Our target is a bacterial EVE domain-containing protein.

Its sequence: MNYWLLKTEPEDYSFADLKQAGMDVWDGVRNRQAQKNIRAMSPGDQAFIYHTGNEKAIVGVAEIVSIPFSDPTDDQFHAVNVRAQHALPRPVTLKEIKEAPQFEKWALVRQPRLSVMPVSAKHWQQVIELSKE

The site is mostly loop and strand, with several acidic side chains among nonpolar patches. Facing it is a helical minibinder of 78 residues.

The starting binder: ESVHEKRAKLVRKIAKKHNAGLQKELGVKLDKISPELYVGFIKSFFKEIKEDMTEEEIEELYKKRFIEFLKEFKKENQ

Co-folded model of the target and the binder:
Amino acid sequence: MNYWLLKTEPEDYSFADLKQAGMDVWDGVRNRQAQKNIRAMSPGDQAFIYHTGNEKAIVGVAEIVSIPFSDPTDDQFHAVNVRAQHALPRPVTLKEIKEAPQFEKWALVRQPRLSVMPVSAKHWQQVIELSKE
Amino acid sequence: ESVHEKRAKLVRKIAKKHNAGLQKELGVKLDKISPELYVGFIKSFFKEIKEDMTEEEIEELYKKRFIEFLKEFKKENQ
Repeated sequence: MNYWLLKTEPEDYSFADLKQAGMDVWDGVRNRQAQKNIRAMSPGDQAFIYHTGNEKAIVGVAEIVSIPFSDPTDDQFHAVNVRAQHALPRPVTLKEIKEAPQFEKWALVRQPRLSVMPVSAKHWQQVIELSKE
Repeated sequence: ESVHEKRAKLVRKIAKKHNAGLQKELGVKLDKISPELYVGFIKSFFKEIKEDMTEEEIEELYKKRFIEFLKEFKKENQ
């Protein structure tokens, strides 16, 4: 089982929208590094949902529920299906992640333009713990 | 940004806006629609978009076609 982080602009598509849908396609990913990450996903993997824009925070957890498949609007790219699992007890902000030295090498800190990235099991648990504080 | 990329973004935005609500209205469970079937629907819809259509016309056509798609899916899966 692997862990991921997926970025979305909440005014376009929020974690609340995903919860209302239950399951939806995570498509429209075009960056080549983000696409490599999409193609590495497997059913049962988990993902943080991160809200960009003014929120800049991890807000929820989803499950990857398909193997990668052709993006509906451009078959040069891949998509996966995701299912909402639960909101975090509280959002975990980019600011508090950047202030915590254990995350300094994580792509969320190092690569602000990357919209799909891996999360180590250790970082995953640390974010979960922060969300309970 | 290419014409194709702009259209892809528009169709994705329209789909995200309407799909879940229409599926709920028609009683089609979201996990019953295979990726292959959904991708096929989207590809077919792209072929119907004409150069002179406004975004509003594209959105209305999308809703009509997705409703038809869901009704046909529902009939075939009883």

The structures here are modelled rather than measured, so take every effect on binding as a prediction. Each round makes one swap in the binder and compares the result with the reference, our best design up to that point.

## Round 1: Tyr38

We begin in the binder's second helix with tyrosine 38 to aspartate. The tyrosine rests against the target's Pro72. Predicted affinity after the swap is sharply reduced, and the model cannot place the binder reliably. An aromatic ring suits proline's nonpolar surface, and a short, charged side chain is probably a poor substitute.

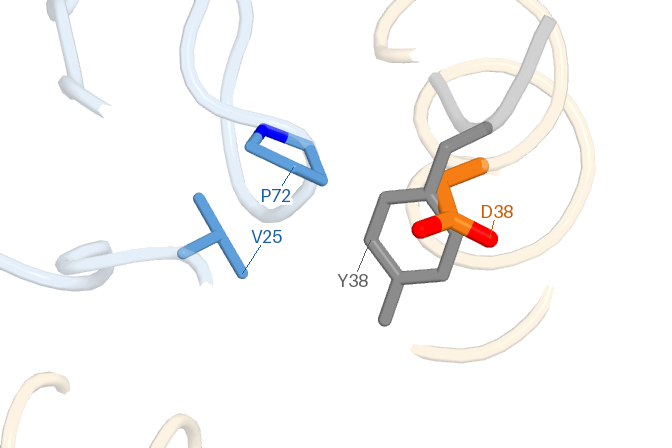
Tyrosine 38 to aspartate, with the old side chain in gray, the new one in orange, and the target's Val25 and Pro72 in blue. In every panel, a dashed line is a polar contact in that particular model; the description keeps to bonds found in a majority of the models.

## Round 2: Asp31

Next is aspartate 31 to tyrosine, in a binder loop that touches the target's Met23. Probably, this leaves the binder holding on far less tightly. The tyrosine still meets Met23, so the contacts don't explain the loss. Perhaps the loop accommodates a bulky ring poorly.

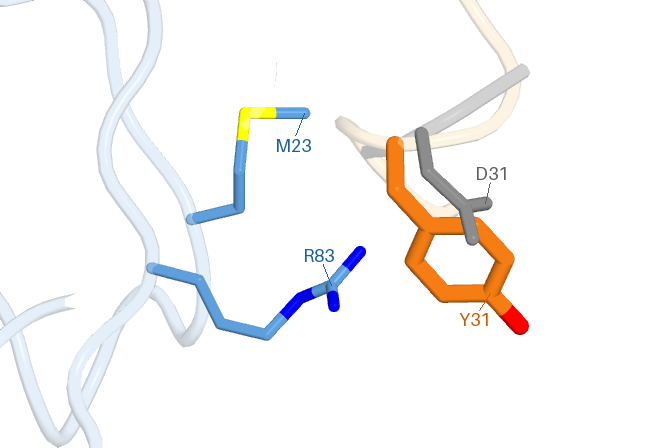
Aspartate 31 to tyrosine, beside the target's Met23 and Arg83.

## Round 3: Lys43

Now take lysine 43 to proline, in the second helix, where the lysine forms a salt bridge with the target's Asp75. Versus the reference, this variant is probably a much weaker binder. No dependable pose emerges. Proline removes the positive charge and tends to disrupt helices, and either could be responsible.

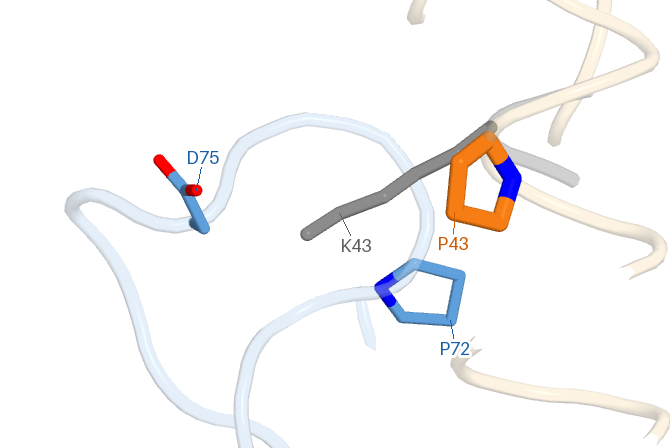
Lysine 43 to proline, overlaid on the earlier design's pose, with the target's Pro72 and Asp75.

## Round 4: Lys43

At the same position, we try lysine 43 to tyrosine, again replacing the partner of the target's Asp75. Against the reference, it is predicted to bind far worse. Its placement is uncertain too. Tyrosine fits a helix much better than proline does, so the missing salt bridge is the likely common cause.

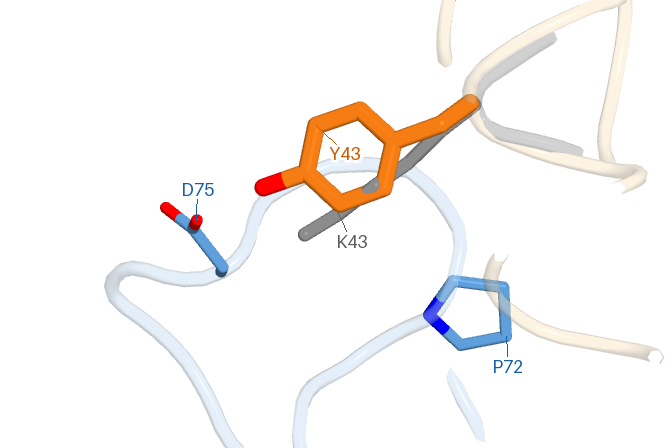
Lysine 43 to tyrosine, overlaid on the earlier design's pose, near the target's Pro72 and Asp75.

## Round 5: Val11

In the first helix we have valine 11 to tyrosine. The valine only grazes the target's Thr73. Checked in silico, the swap looks like a major downgrade.

The tyrosine brushes the target's Asp24, Asp27 and Thr73, and the pose moves. The binder's Arg12 loses its backbone hydrogen bond and packing with Asp27, picking up the target's Tyr13, Asp24 and Val25, while the binder's Lys16 slips off Tyr13. The larger ring seems to displace a well-fitted network.

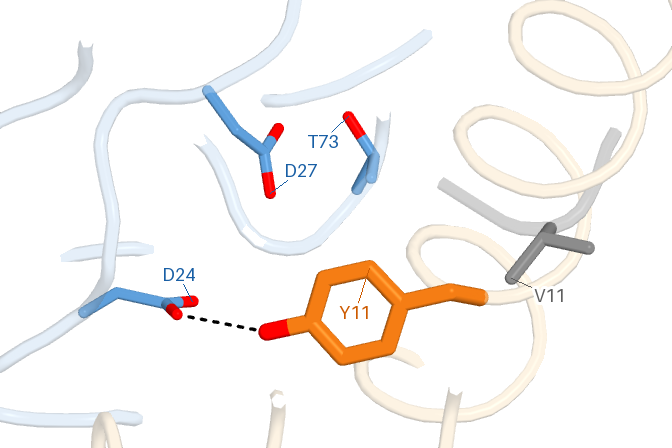
Valine 11 to tyrosine, with the target's Asp24, Asp27 and Thr73.

## Round 6: Lys16

Consider lysine 16 to tryptophan, also in the first helix. This lysine lies against the target's Tyr13 and Asp24, forms salt bridges with Asp24 and Asp27, and hydrogen-bonds to the Val25 backbone. In silico, affinity declines steeply relative to the reference. The model finds no convincing way to dock the variant, presumably because a bulky, neutral ring cannot replace a positive charge between two acids.

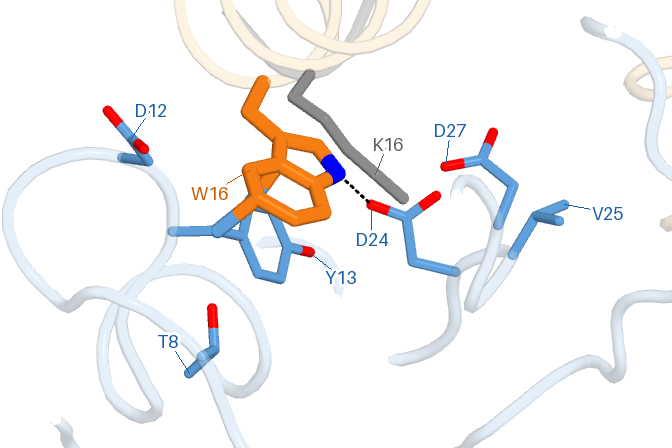
Lysine 16 to tryptophan, among target residues including Tyr13, Asp24, Val25 and Asp27.

## Round 7: Val39

Back in the second helix, we make valine 39 to threonine. The valine nestles against the target's Phe69 and Pro72. Computed affinity after this swap is greatly reduced. Threonine keeps Pro72 but loses Phe69. It has nearly valine's shape, with a hydroxyl replacing a methyl, which suggests that this patch needs a fully nonpolar partner.

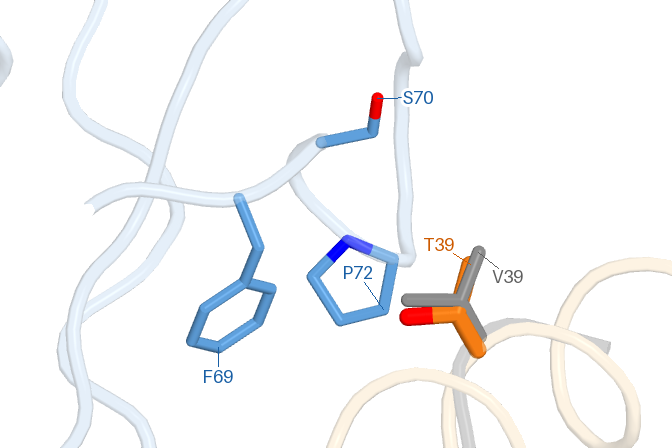
Valine 39 to threonine, facing the target's Phe69, Ser70 and Pro72.

## Round 8: Ala8

Then comes alanine 8 to valine, where the first helix sits against the target's Thr73. The swap probably leaves the binder attached much less tightly. The resulting pose is unreliable. There may be room for little more than a methyl here, and valine is also less comfortable in a helix.

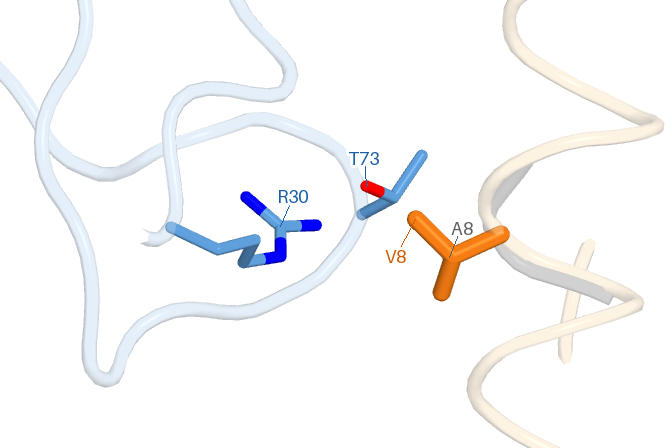
Alanine 8 to valine, overlaid on the earlier design's pose, with the target's Arg30 and Thr73.

## Round 9: Lys16

With lysine 16 to glutamine, we revisit the residue that engages the target's Tyr13, Asp24, Val25 and Asp27. Compared with the reference, this is probably the weaker binder by far. The model settles on no clear arrangement. Glutamine is slim and can donate hydrogen bonds, so taken with tryptophan, it points to the positive charge as what matters.

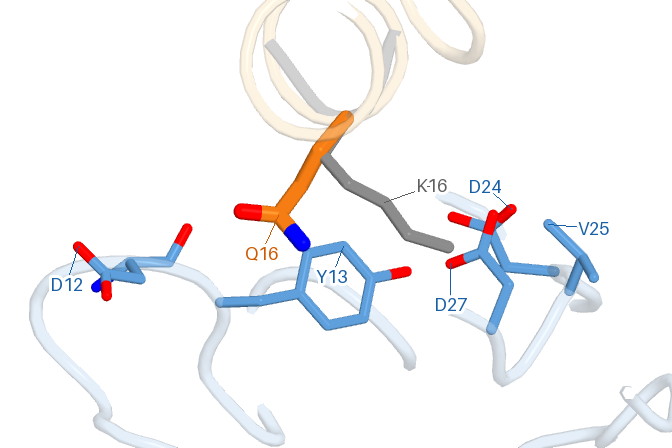
Lysine 16 to glutamine, overlaid on the earlier design's pose, near the target's Tyr13, Asp24, Val25 and Asp27.

## Round 10: Val39

Now we try valine 39 to tryptophan, at the contact with the target's Phe69 and Pro72. Versus the reference, it is expected to bind much worse. No trustworthy pose appears. Threonine seems too polar and tryptophan too large, so this spot likely needs something both nonpolar and compact.

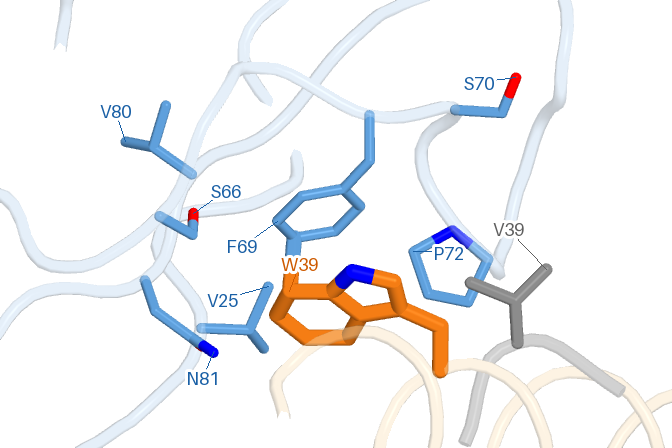
Valine 39 to tryptophan, among target residues including Phe69, Ser70, Pro72 and Asn81.

## Round 11: Asp31

We return to the loop touching the target's Met23 for aspartate 31 to valine. In silico, this looks like a severe downgrade.

Valine keeps Met23, but things change elsewhere. The binder's Arg12 loses its salt bridge and backbone hydrogen bond with the target's Asp27 and approaches the like-charged Arg30. The binder's Glu5 pairs with that arginine but comes close to the target's acidic Asp74. A branched side chain may strain the loop and unsettle these distant pairings.

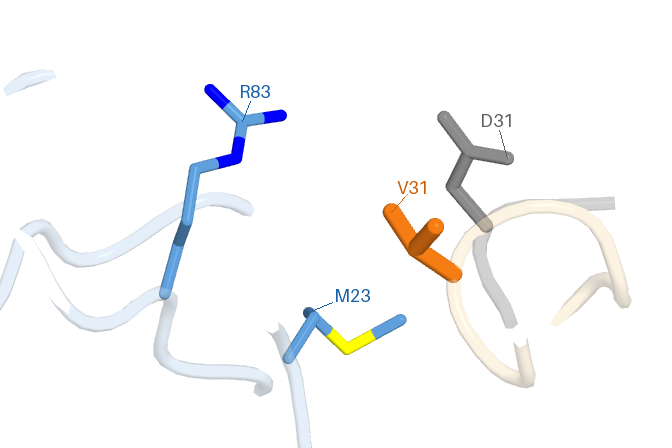
Aspartate 31 to valine, beside the target's Met23 and Arg83.

## Round 12: His4

Near the start of the first helix is histidine 4 to serine. The histidine hydrogen-bonds to the backbone of the target's Thr73. Modelled affinity declines relative to the reference, though less drastically than in the earlier rounds. Serine makes no lasting contact with the target, probably because it is too short to reach.

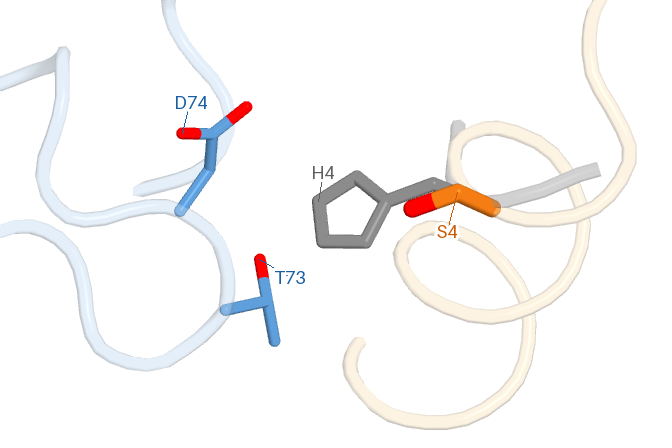
Histidine 4 to serine, with the target's Thr73 and Asp74.

## Round 13: Leu30

Next is leucine 30 to phenylalanine, in the binder's loop, where the leucine leans on the target's Met23. Predicted affinity after the swap is improved, and this becomes the reference. Phenylalanine retains Met23 and also reaches Asp24. Its broad ring likely covers more of this target strand while remaining a good nonpolar partner for methionine.

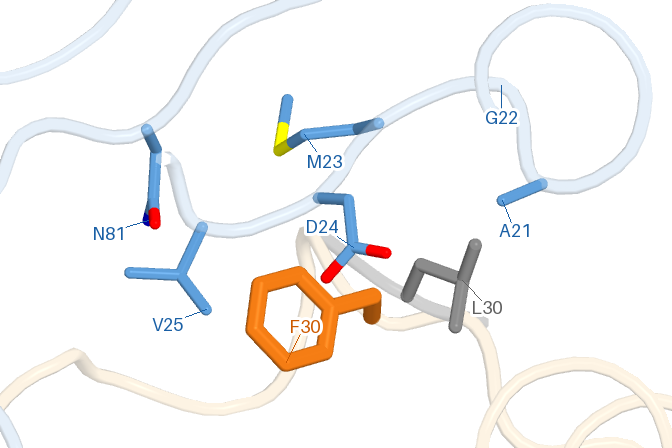
Leucine 30 to phenylalanine, with target residues including Met23, Asp24 and Val25.

## Round 14: Phe46

With Phe30 in place, we try phenylalanine 46 to methionine in the second helix. The old ring has no consistent contact with the target. Probably, the swap leaves the binder holding on more tightly, so we carry it forward in the reference. Methionine settles against the target's Thr73, and its flexible chain may fit where a rigid ring cannot.

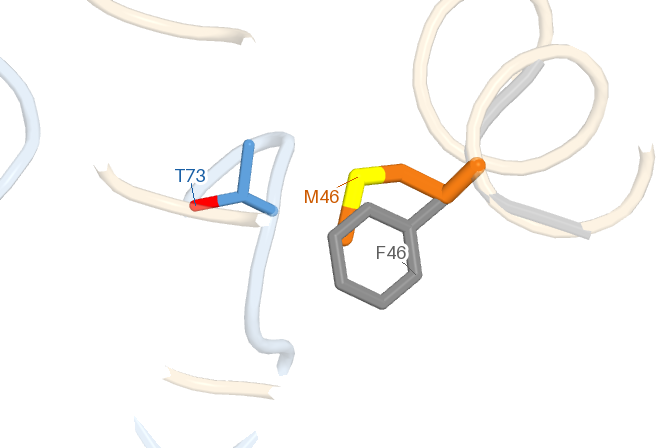
Phenylalanine 46 to methionine, next to the target's Thr73.

## Round 15: Glu51

Now take glutamate 51 to proline, at a binder loop position that makes no regular contact with the target. Versus the reference, this is probably an equally good binder, and we don't keep it. Proline doesn't engage the target either, and the loop apparently tolerates its stiffness.

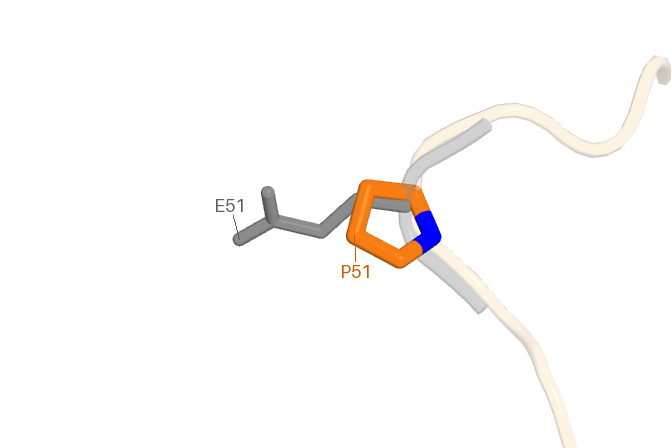
Glutamate 51 to proline, with no target residue near enough to draw.

## Round 16: Asp31

Here is aspartate 31 to alanine, once more opposite the target's Met23, now with Phe30 next door. It is predicted to bind about as well as the reference, which stays unchanged. Alanine preserves the Met23 contact. The charge thus seems dispensable, and the trouble with tyrosine and valine may be bulk or branching, although those were tried in the starting design.

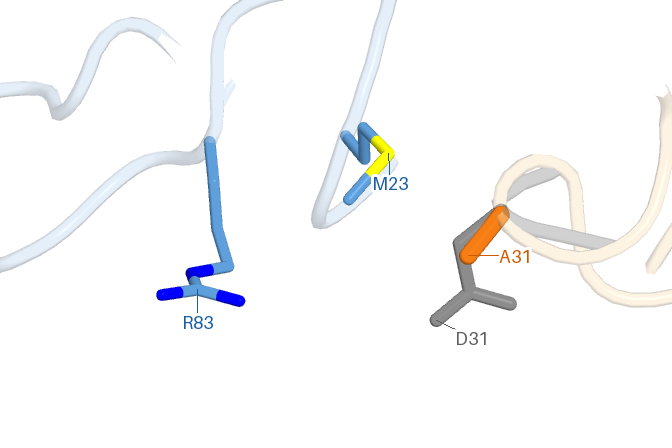
Aspartate 31 to alanine, beside the target's Met23 and Arg83.

## Round 17: Arg12

In the first helix we make arginine 12 to methionine. The arginine lies against the target's Asp27, forming a salt bridge with it and a hydrogen bond to its backbone. Checked in silico, this looks like a large downgrade. Methionine touches the target's Asp27, Pro72 and Thr73 but forms neither polar bond. Extra nonpolar contact apparently cannot repay that loss.

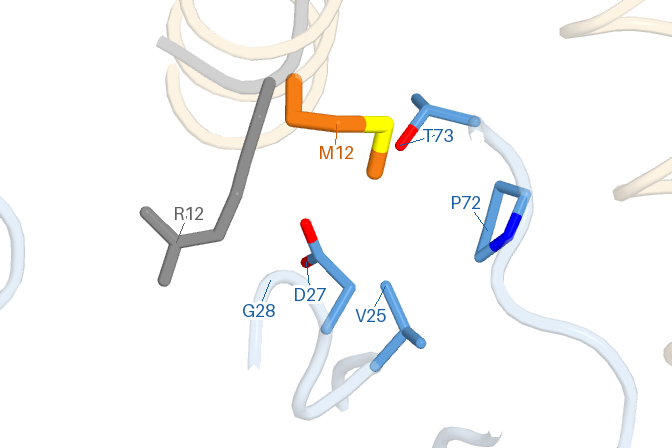
Arginine 12 to methionine, among target residues including Asp27, Pro72 and Thr73.

## Round 18: Lys24

Further along that helix is lysine 24 to arginine. The binder's lysine has no persistent partner on the target. In silico, affinity is on par with the reference, so the lysine stays. Arginine does add a hydrogen bond to the backbone of the target's Gln20, but a bond at the rim may gain little over one to water.

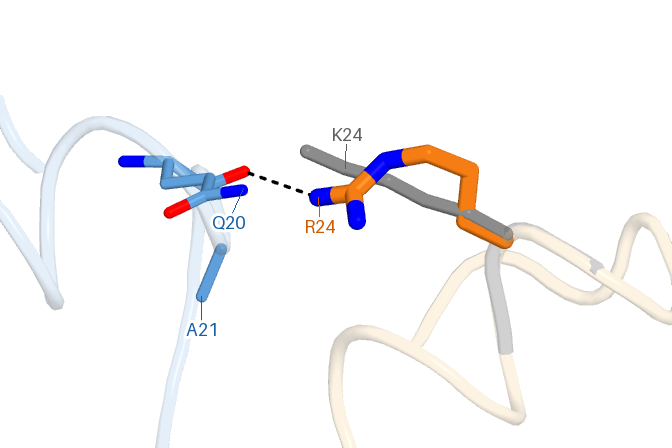
Lysine 24 to arginine, near the target's Gln20 and Ala21.

## Round 19: Lys71

In the third helix we have lysine 71 to glutamate, where the lysine doesn't reliably touch the target. Predicted affinity is essentially unchanged, and we keep the reference. Glutamate finds no partner either. The binder's Met46 loses its contact with the target's Thr73 at no evident cost, so that contact may not fully explain methionine's earlier benefit.

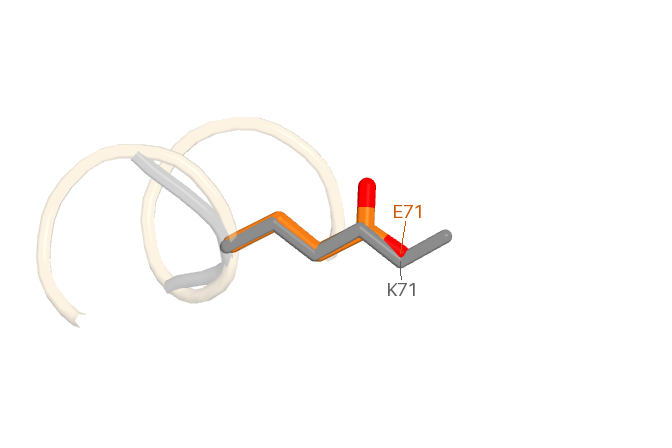
Lysine 71 to glutamate, with no target residue within drawing range.

## What this target wants

The best design carries leucine 30 to phenylalanine and phenylalanine 46 to methionine. It is predicted to bind far better than the starting binder, with a confidently modelled interface.

Its sequence: ESVHEKRAKLVRKIAKKHNAGLQKELGVKFDKISPELYVGFIKSFMKEIKEDMTEEEIEELYKKRFIEFLKEFKKENQ

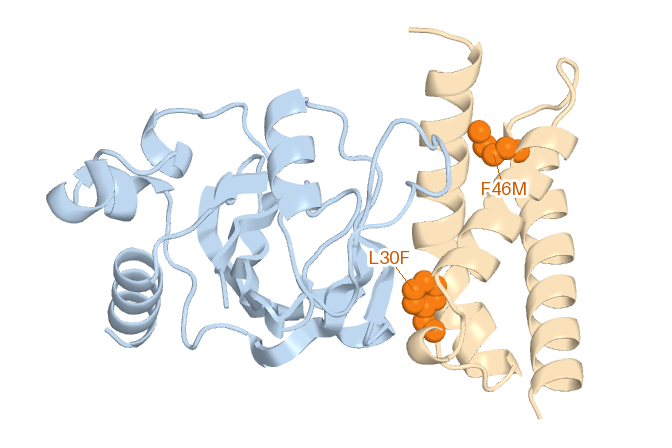
The final complex, with the target in pale blue, the binder in pale orange, and the changed side chains as orange spheres.

The predictions favor long, positive side chains facing the target's acids: the binder's Arg12 at Asp27, Lys16 between Asp24 and Asp27, and Lys43 at Asp75. They also favor nonpolar side chains of matching size, with aromatic Tyr38 on the target's Pro72, compact Val39 on Phe69 and Pro72, and broad Phe30 over Met23 and Asp24. Around the target's Thr73, they prefer the hydrogen-bonding reach of His4, a small Ala8 and a flexible Met46.

They argue against neutralizing those three positive charges, putting a charge at binder position 38 or a polar group at 39, and adding bulk at 8, 11, 31 or 39. The swaps at 24, 51 and 71, outside the main interface, make little predicted difference. What the models reward here is paired charges and a close nonpolar fit, with extra bulk only where the target has room for it.